User: How does this starting nanobody sit on its target, a DUF2384 domain-containing protein from Hymenobacter?

Target: MTPYAFVDVLGGPSVVGEPIASDLQLVDVIQRGLQRKALDHLARRSHLPLPVLAAAVDLSVRTLQRYTPAQRLRADATDRLVQLATLYAEGFDLFGEDKFRHWMESSIPALGGRKPVELINTTVGIRMLRDIIGRIEHGVFG

Starting nanobody: DVQLQASGGGSVQAGGSLRLSCVASQNIFNFLIMGWYRQVPGSQRERVALISESRTRYAGSVEGRFTISRDNAKNSIYLQMNNLKPEDSAVYYCRADLHGTYWGQGTQVTVSS

This is the structural model for those sequences.
Amino acid sequence: MTPYAFVDVLGGPSVVGEPIASDLQLVDVIQRGLQRKALDHLARRSHLPLPVLAAAVDLSVRTLQRYTPAQRLRADATDRLVQLATLYAEGFDLFGEDKFRHWMESSIPALGGRKPVELINTTVGIRMLRDIIGRIEHGVFG
Amino acid sequence: DVQLQASGGGSVQAGGSLRLSCVASQNIFNFLIMGWYRQVPGSQRERVALISESRTRYAGSVEGRFTISRDNAKNSIYLQMNNLKPEDSAVYYCRADLHGTYWGQGTQVTVSS
């Protein structure tokens, strides 16, 4: 998996607007805000219902519906969008798109029986899911 | 609920080959990922190979020598191990992920000089 693979999930460089080759460049992109259409690309790739996606980036459905495709999201909403897209890029890469989408909707014992999709409205939840994927991929156990 | 049975371990001289098999108790088409791990006493289990719908992954130390494969009709995955080296000696474990993580019992591989 290439660095910053989340860009593909968000519609590619033409949608993100700048090449990203470092974390400092990513900070600049987040502070400027991504265009609303990046969120639409994630919605299409993830199959997440709009209310779930809106909650994940801390916006209402009505607010999202008022954006034009070119209008930029707030920095905090962009930051959440990037984290969520990173999770999906990692899951797609390791498991395939269909299997990862299904896993996001499945009750997971490691999560106390919760579904991953219930946790993406917090940055802690996204981080927990990425850690689970990382442990599966690299799988070092004592 | 998911049971994995690994087999095919044994002793072989360096340069030799072995083929490990892992049979699952249910249809592996539905699994998120399956793989092979190995462990030497006193160390953590380490990933040897993974197979999913989208790709295979190998530890750098085995790439080009080991091949993971799956046969959905037999509910099995395999690890073909060629050009074995003494450092490949370990207990090998089959792993599967569905909703949780499941492990098989280990099978010992011993490679002598």
């Amino acid at each position: 998996m290439t660095p910053y693979a989340f860009v593909d999930v968000l519609g590619g460089p033409s949608v993100v607007g700048e090449p990203i080759a470092s974390d400092l460049q990513l900070v600049d992109v987040i502070q400027r805000g991504l265009q609303r259409k990046a969120l639409d690309h994630l919605a299409r790739r993830s199959h997440l219902p709009l209310p779930v996606l809106a909650a994940a980036v801390d916006l209402s459905v009505r607010t999202l519906q008022r954006y034009t495709p070119a209008q930029r999201l707030r920095a905090d909403a962009t930051d959440r969008l990037v984290q969520l897209a990173t999770l999906y890029a990692e899951g797609f890469d390791l498991f395939g798109e269909d299997k990862f989408r299904h896993w996001m909707e499945s009750s997971i014992p490691a999560l106390g029986g919760r579904k991953p999709v219930e946790l993406i409205n917090t940055t802690v939840g996204i981080r927990m899911l990425r850690d689970i994927i990382g442990r599966i991929e690299h799988g070092v156990f004592g | 609920d998911v049971q994995l049975q690994a087999s095919g371990g044994g002793s072989v001289q360096a340069g030799g080959s072995l083929r490990l098999s892992c049979v699952a108790s249910q249809n592996i088409f539905n699994f998120l990922i399956m793989g092979w791990y190995r462990q030497v006493p006193g160390s953590q289990r380490e990933r040897v190979a993974l197979i999913s719908e989208s790709r295979t992954r190998y530890a750098g130390s085995v790439e080009g020598r080991f091949t993971i494969s799956r046969d959905n009709a037999k509910n099995s995955i395999y690890l073909q191990m060629n050009n074995l080296k003494p450092e490949d000696s370990a207990v090998y474990y089959c792993r599967a992920d569905l909703h949780g993580t499941y492990w098989g019992q280990g099978t010992q591989v011993t490679v002598s000089s």

Advisor: All structures and binding effects here are computed, not measured. Numbering runs sequentially along each chain. CDR1 covers target F95, K99 and W103, CDR2 forms salt bridges with target D93, K99 and E137, and the framework meets the target's tail at G139 to F141.

User: What does the first step, S52K in CDR2, do?

Advisor: The predicted effect is strongly negative. Binder S52 hydrogen-bonds to the backbone of target L94, whereas lysine yields no reliable pose. It may be too long for this spot.

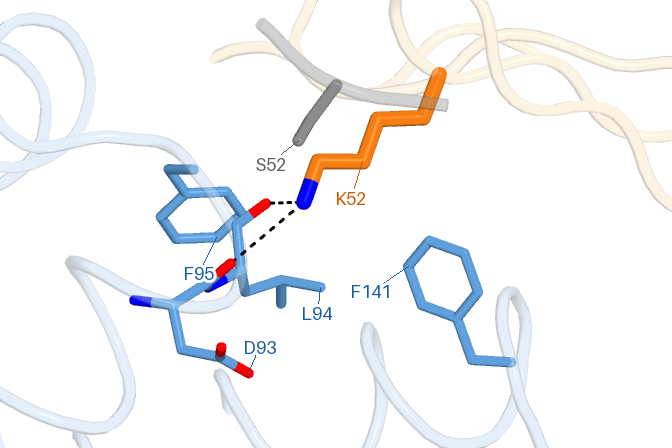
S52K near target D93, L94, F95 and F141, with the old side chain gray, the new one orange and target residues blue. Dashes in these pictures mark polar contacts in a single prediction; the discussion ignores those that don't recur across predictions.

User: And R57Y, also in CDR2?

Advisor: Predicted affinity decreases sharply. Binder R57 forms a salt bridge with target E137, which neutral tyrosine cannot reproduce, and the binding mode becomes uncertain.

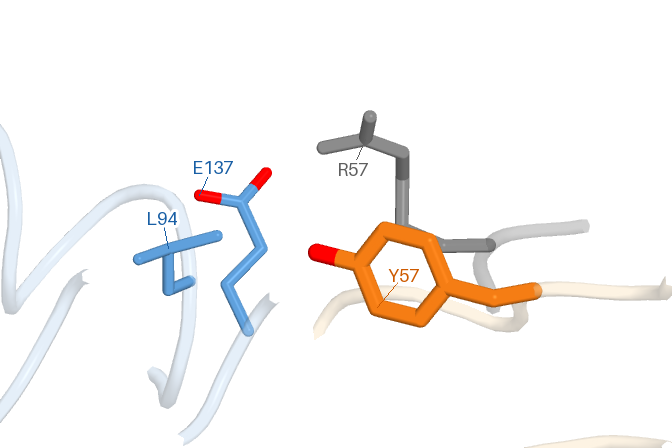
R57Y beside target L94 and E137.

User: What about I33D in CDR1?

Advisor: The modelled interface deteriorates badly. Isoleucine rests against target L94, F95 and I136, while aspartate gives no dependable pose. Burying a charge among these hydrophobic residues is probably costly.

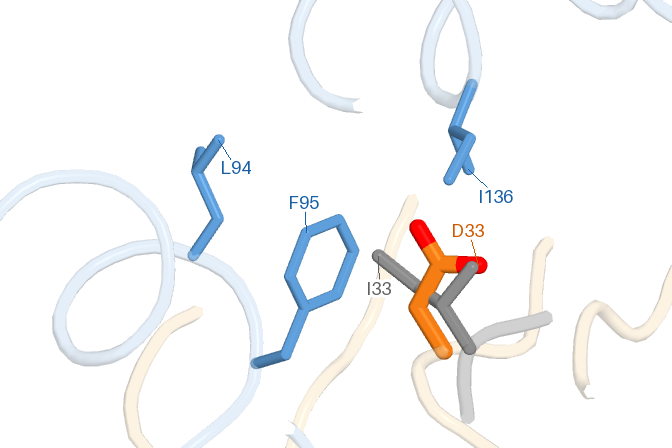
I33D with target L94, F95 and I136.

User: How does R55Y in CDR2 fare?

Advisor: It is predicted to be very harmful. The arginine pairs with target D93 and E137. Tyrosine leaves the placement unsettled, suggesting that this acidic surface needs a positive partner.

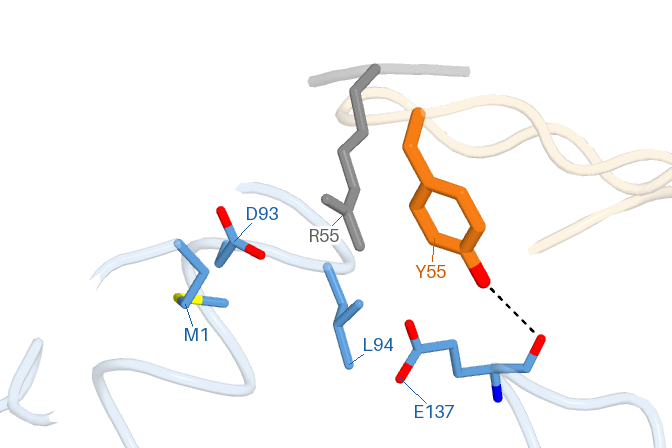
R55Y near target D93, L94 and E137.

User: What happens with I33L?

Advisor: It is predicted to be harmless, with no clear gain, so the start remains the running best. Leucine only grazes target L94 and I136, while binder R95 gains a hydrogen bond to the I136 backbone. Isoleucine's close packing seems dispensable.

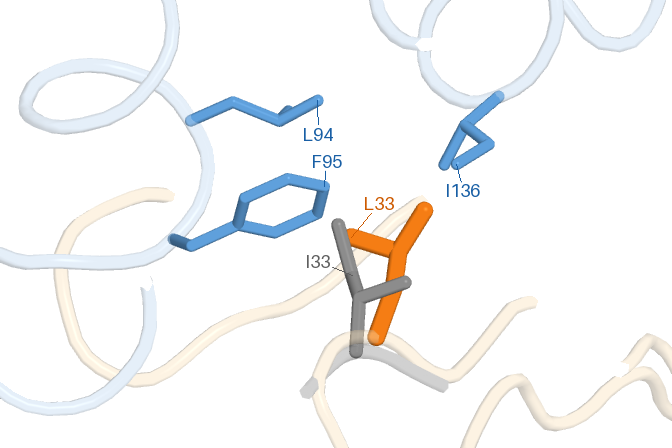
I33L against target L94, F95 and I136.

User: And F31P in CDR1?

Advisor: This variant is predicted to bind more weakly. Phenylalanine only brushes target K99, yet proline gives no trustworthy pose. So light a contact explains little, though proline might distort the loop.

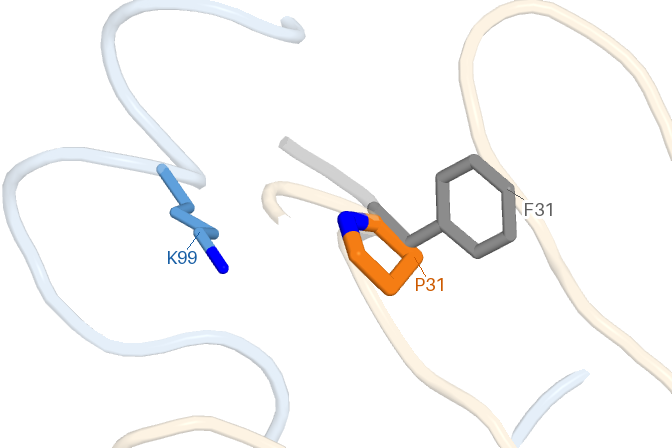
F31P beside target K99.

User: What about L32I/R95Y, in CDR1 and CDR3?

Advisor: The predicted effect is negative. Binder L32 lies against target F95, K99 and W103, and binder R95 skims target I136, G139 and F141. The pair leaves the pose uncertain, and either substitution could be responsible.

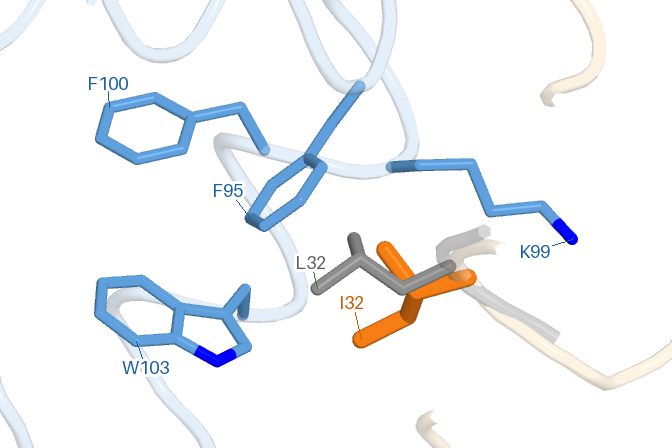
L32I with target F95, K99, F100 and W103.

User: What does F31S do?

Advisor: Predicted affinity decreases, and again no convincing pose emerges. Since serine and proline both fare poorly, a large hydrophobic residue may support CDR1, despite hardly reaching target K99.

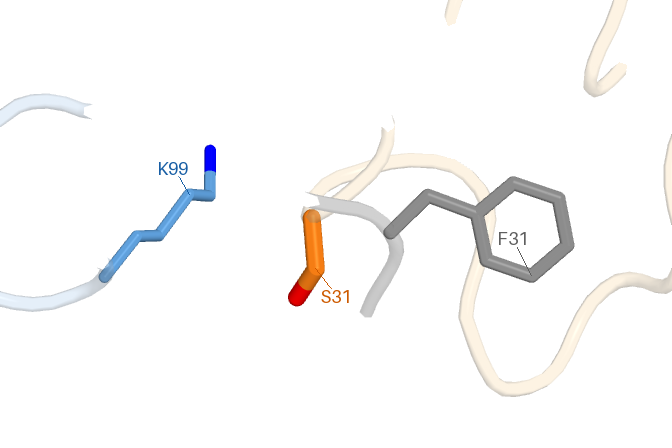
F31S beside target K99.

User: And E53D/L98D, in CDR2 and CDR3?

Advisor: The modelled interface improves greatly, making this the running best. Binder D53 keeps glutamate's packing and salt bridge with target K99 on a shorter side chain. Binder D98 lightly touches target W103, where leucine has no consistent contact.

Backbone hydrogen bonds also appear between binder F31 and target K99, and from binder R95's side chain to target I136, although binder R70 comes near the like-charged K99. Neither substitution can be credited alone.

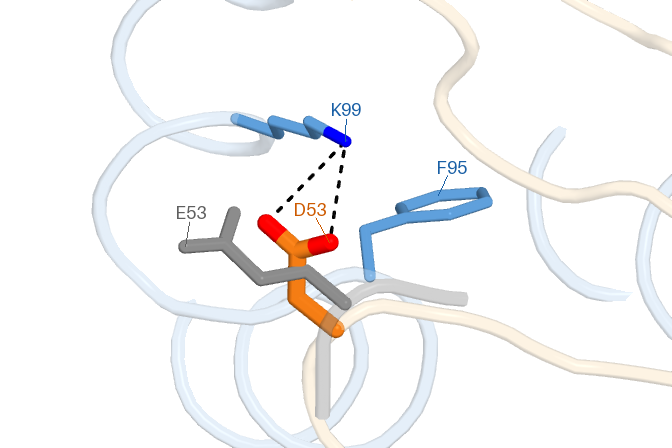
E53D near target F95 and K99.

User: On that background, what does S54L/R57T in CDR2 do?

Advisor: The design is predicted to bind much more weakly. Leucine trades serine's hydrogen bond to the target D93 backbone for packing against G96. Threonine gives up arginine's salt bridges with target D93 and E137, and binder I33 loses its contact with target L94. Both polar losses could contribute.

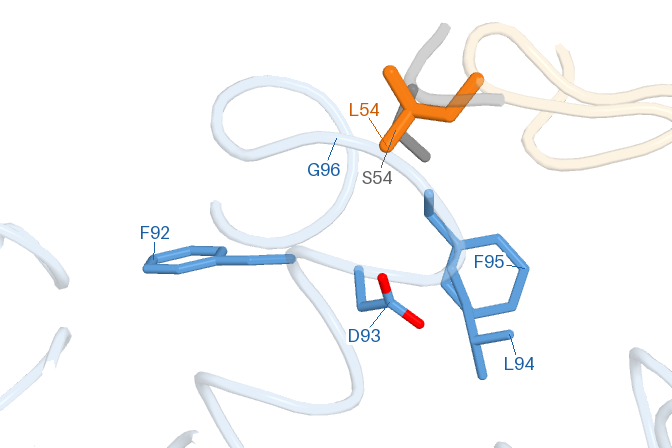
S54L beside target D93, L94, F95 and G96.

User: And S54H alone?

Advisor: It is predicted to be harmful. Histidine leans on target D93 but lacks serine's hydrogen bond to its backbone. A small hydroxyl side chain appears to suit this site better than bulk.

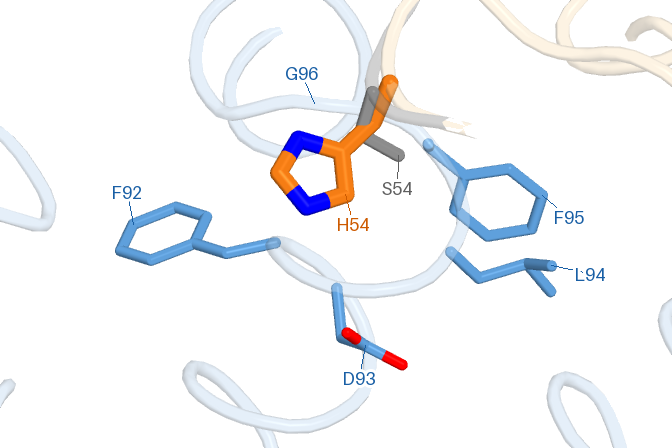
S54H beside target D93, L94, F95 and G96.

User: What about H99V in CDR3?

Advisor: Predicted affinity increases, and V99 joins the running best. Histidine contacts target S106 and I108, while valine settles against I108 and P109. A nonpolar side chain plausibly matches that patch better, even though binder R95 loses its hydrogen bond to target I136.

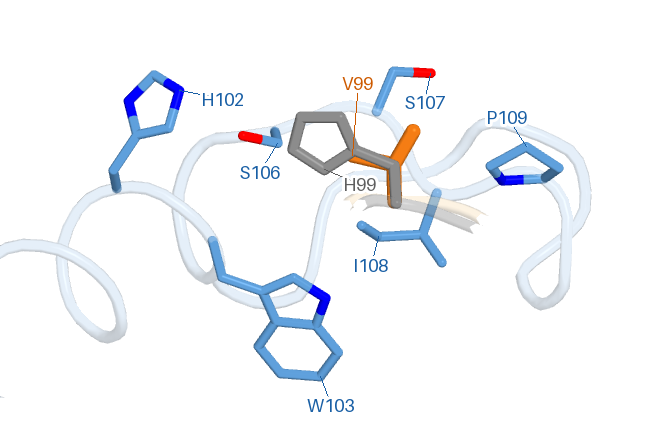
H99V near target S106, I108 and P109.

User: How does I33A fare?

Advisor: The predicted effect is positive, so alanine is carried forward. Isoleucine sits against target L94 and F95, whereas alanine just skims F95 and I136, and the pose shifts. Binder L32 and R55 now pack against target I136 and L94 respectively, and binder R47 hydrogen-bonds to the I136 backbone. Binder L32 loses target K99, and binder V99 loses P109. A smaller, still nonpolar residue may let its neighbours settle closer.

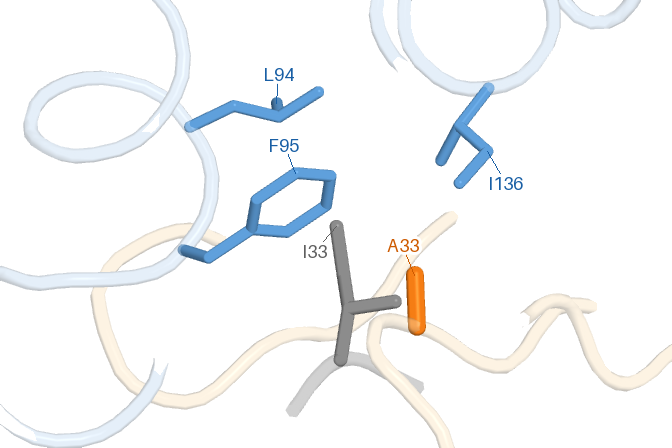
I33A with target L94, F95 and I136.

User: And F29H in CDR1?

Advisor: The modelled interface deteriorates severely. The backbone hydrogen bond to target K99 survives, but the ring's packing against that lysine does not. Binder Y37 and R55 also lose packing with target F141 and D93 respectively. Easing a like-charge approach between binder R95 and target R135 does not compensate. The hydrophobic ring may steady the whole pose.

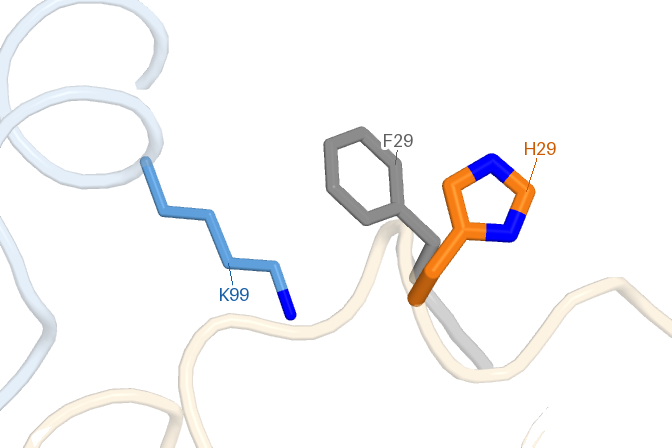
F29H near target K99, with the old binder laid onto the new pose.

User: What does S52T do?

Advisor: It is predicted to be helpful and enters the running best. Threonine keeps serine's hydrogen bond to the target L94 backbone and its contact with F95, and adds packing against L94. One extra methyl seems to fit where lysine does not. Binder Y37 loses contact with target G139, and binder R70 no longer crowds target K99.

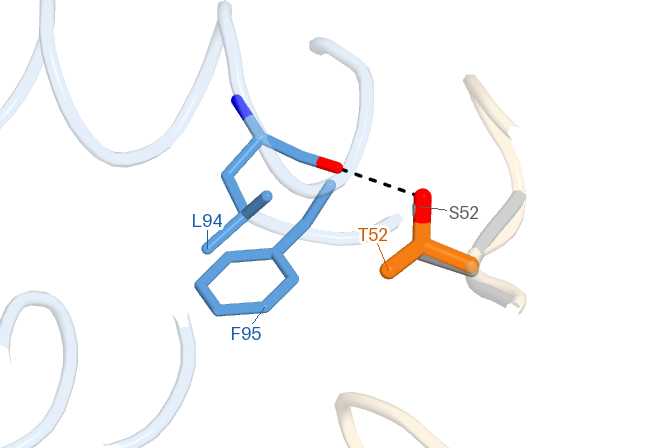
S52T against target L94 and F95.

User: And F31L/R55K?

Advisor: Predicted affinity is essentially unchanged, so the pair is not kept. Binder L31 retains the backbone hydrogen bond to target K99. Lysine preserves arginine's salt bridge with target D93 and packing against D93 and L94, but not its hydrogen bond to the D93 backbone. Binder F29 also loses packing with target K99 and H102. Keeping one position hydrophobic and the other positive may explain the tolerance.

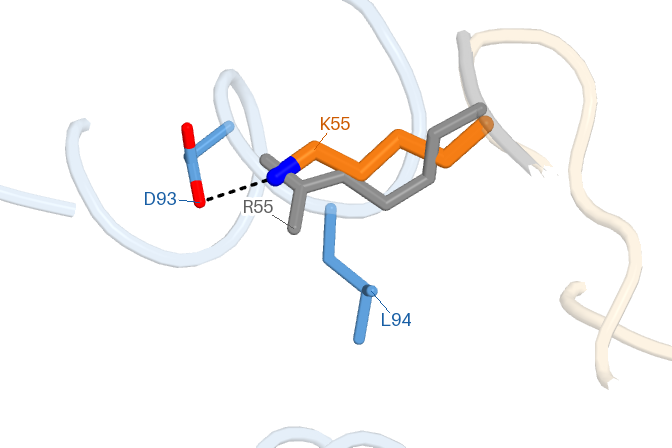
R55K beside target D93 and L94.

User: Which design is best overall?

Advisor: The one carrying I33A/S52T/E53D/L98D/H99V, which is predicted to bind far more tightly than the start, with a confidently modelled interface.

Final nanobody: DVQLQASGGGSVQAGGSLRLSCVASQNIFNFLAMGWYRQVPGSQRERVALITDSRTRYAGSVEGRFTISRDNAKNSIYLQMNNLKPEDSAVYYCRADDVGTYWGQGTQVTVSS

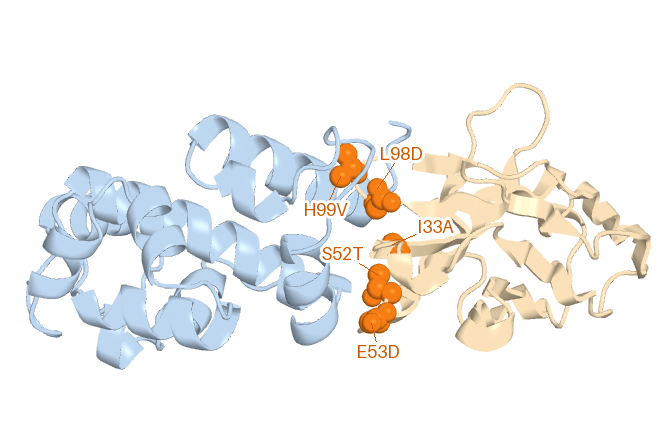
The whole final complex, with the target pale blue, the binder pale orange and side chains that differ from the start as orange spheres.

User: What does this target want from a binder?

Advisor: The predictions favor positive side chains at binder positions 55 and 57, facing target D93 and E137, and small hydroxyl residues, T52 and S54, bonding to the target backbone around D93 and L94. In CDR1 they favor phenylalanine at 29 against target K99, a large hydrophobic residue at 31, and alanine at 33, beside L32 on the hydrophobic patch around target F95.

Aspartates at binder 53 and 98 are favored as a pair. In the final model, binder V99 nestles among target I108, A110, L111 and I132, CDR3 holds target R135 through hydrogen bonds and a salt bridge from D97, and framework Y37, R45 and W103 surround target F141.

The predictions argue against negative charge at binder 33, bulky side chains at 52 or 54, loss of positive charge at 55 or 57, histidine at 29, and proline or serine at 31.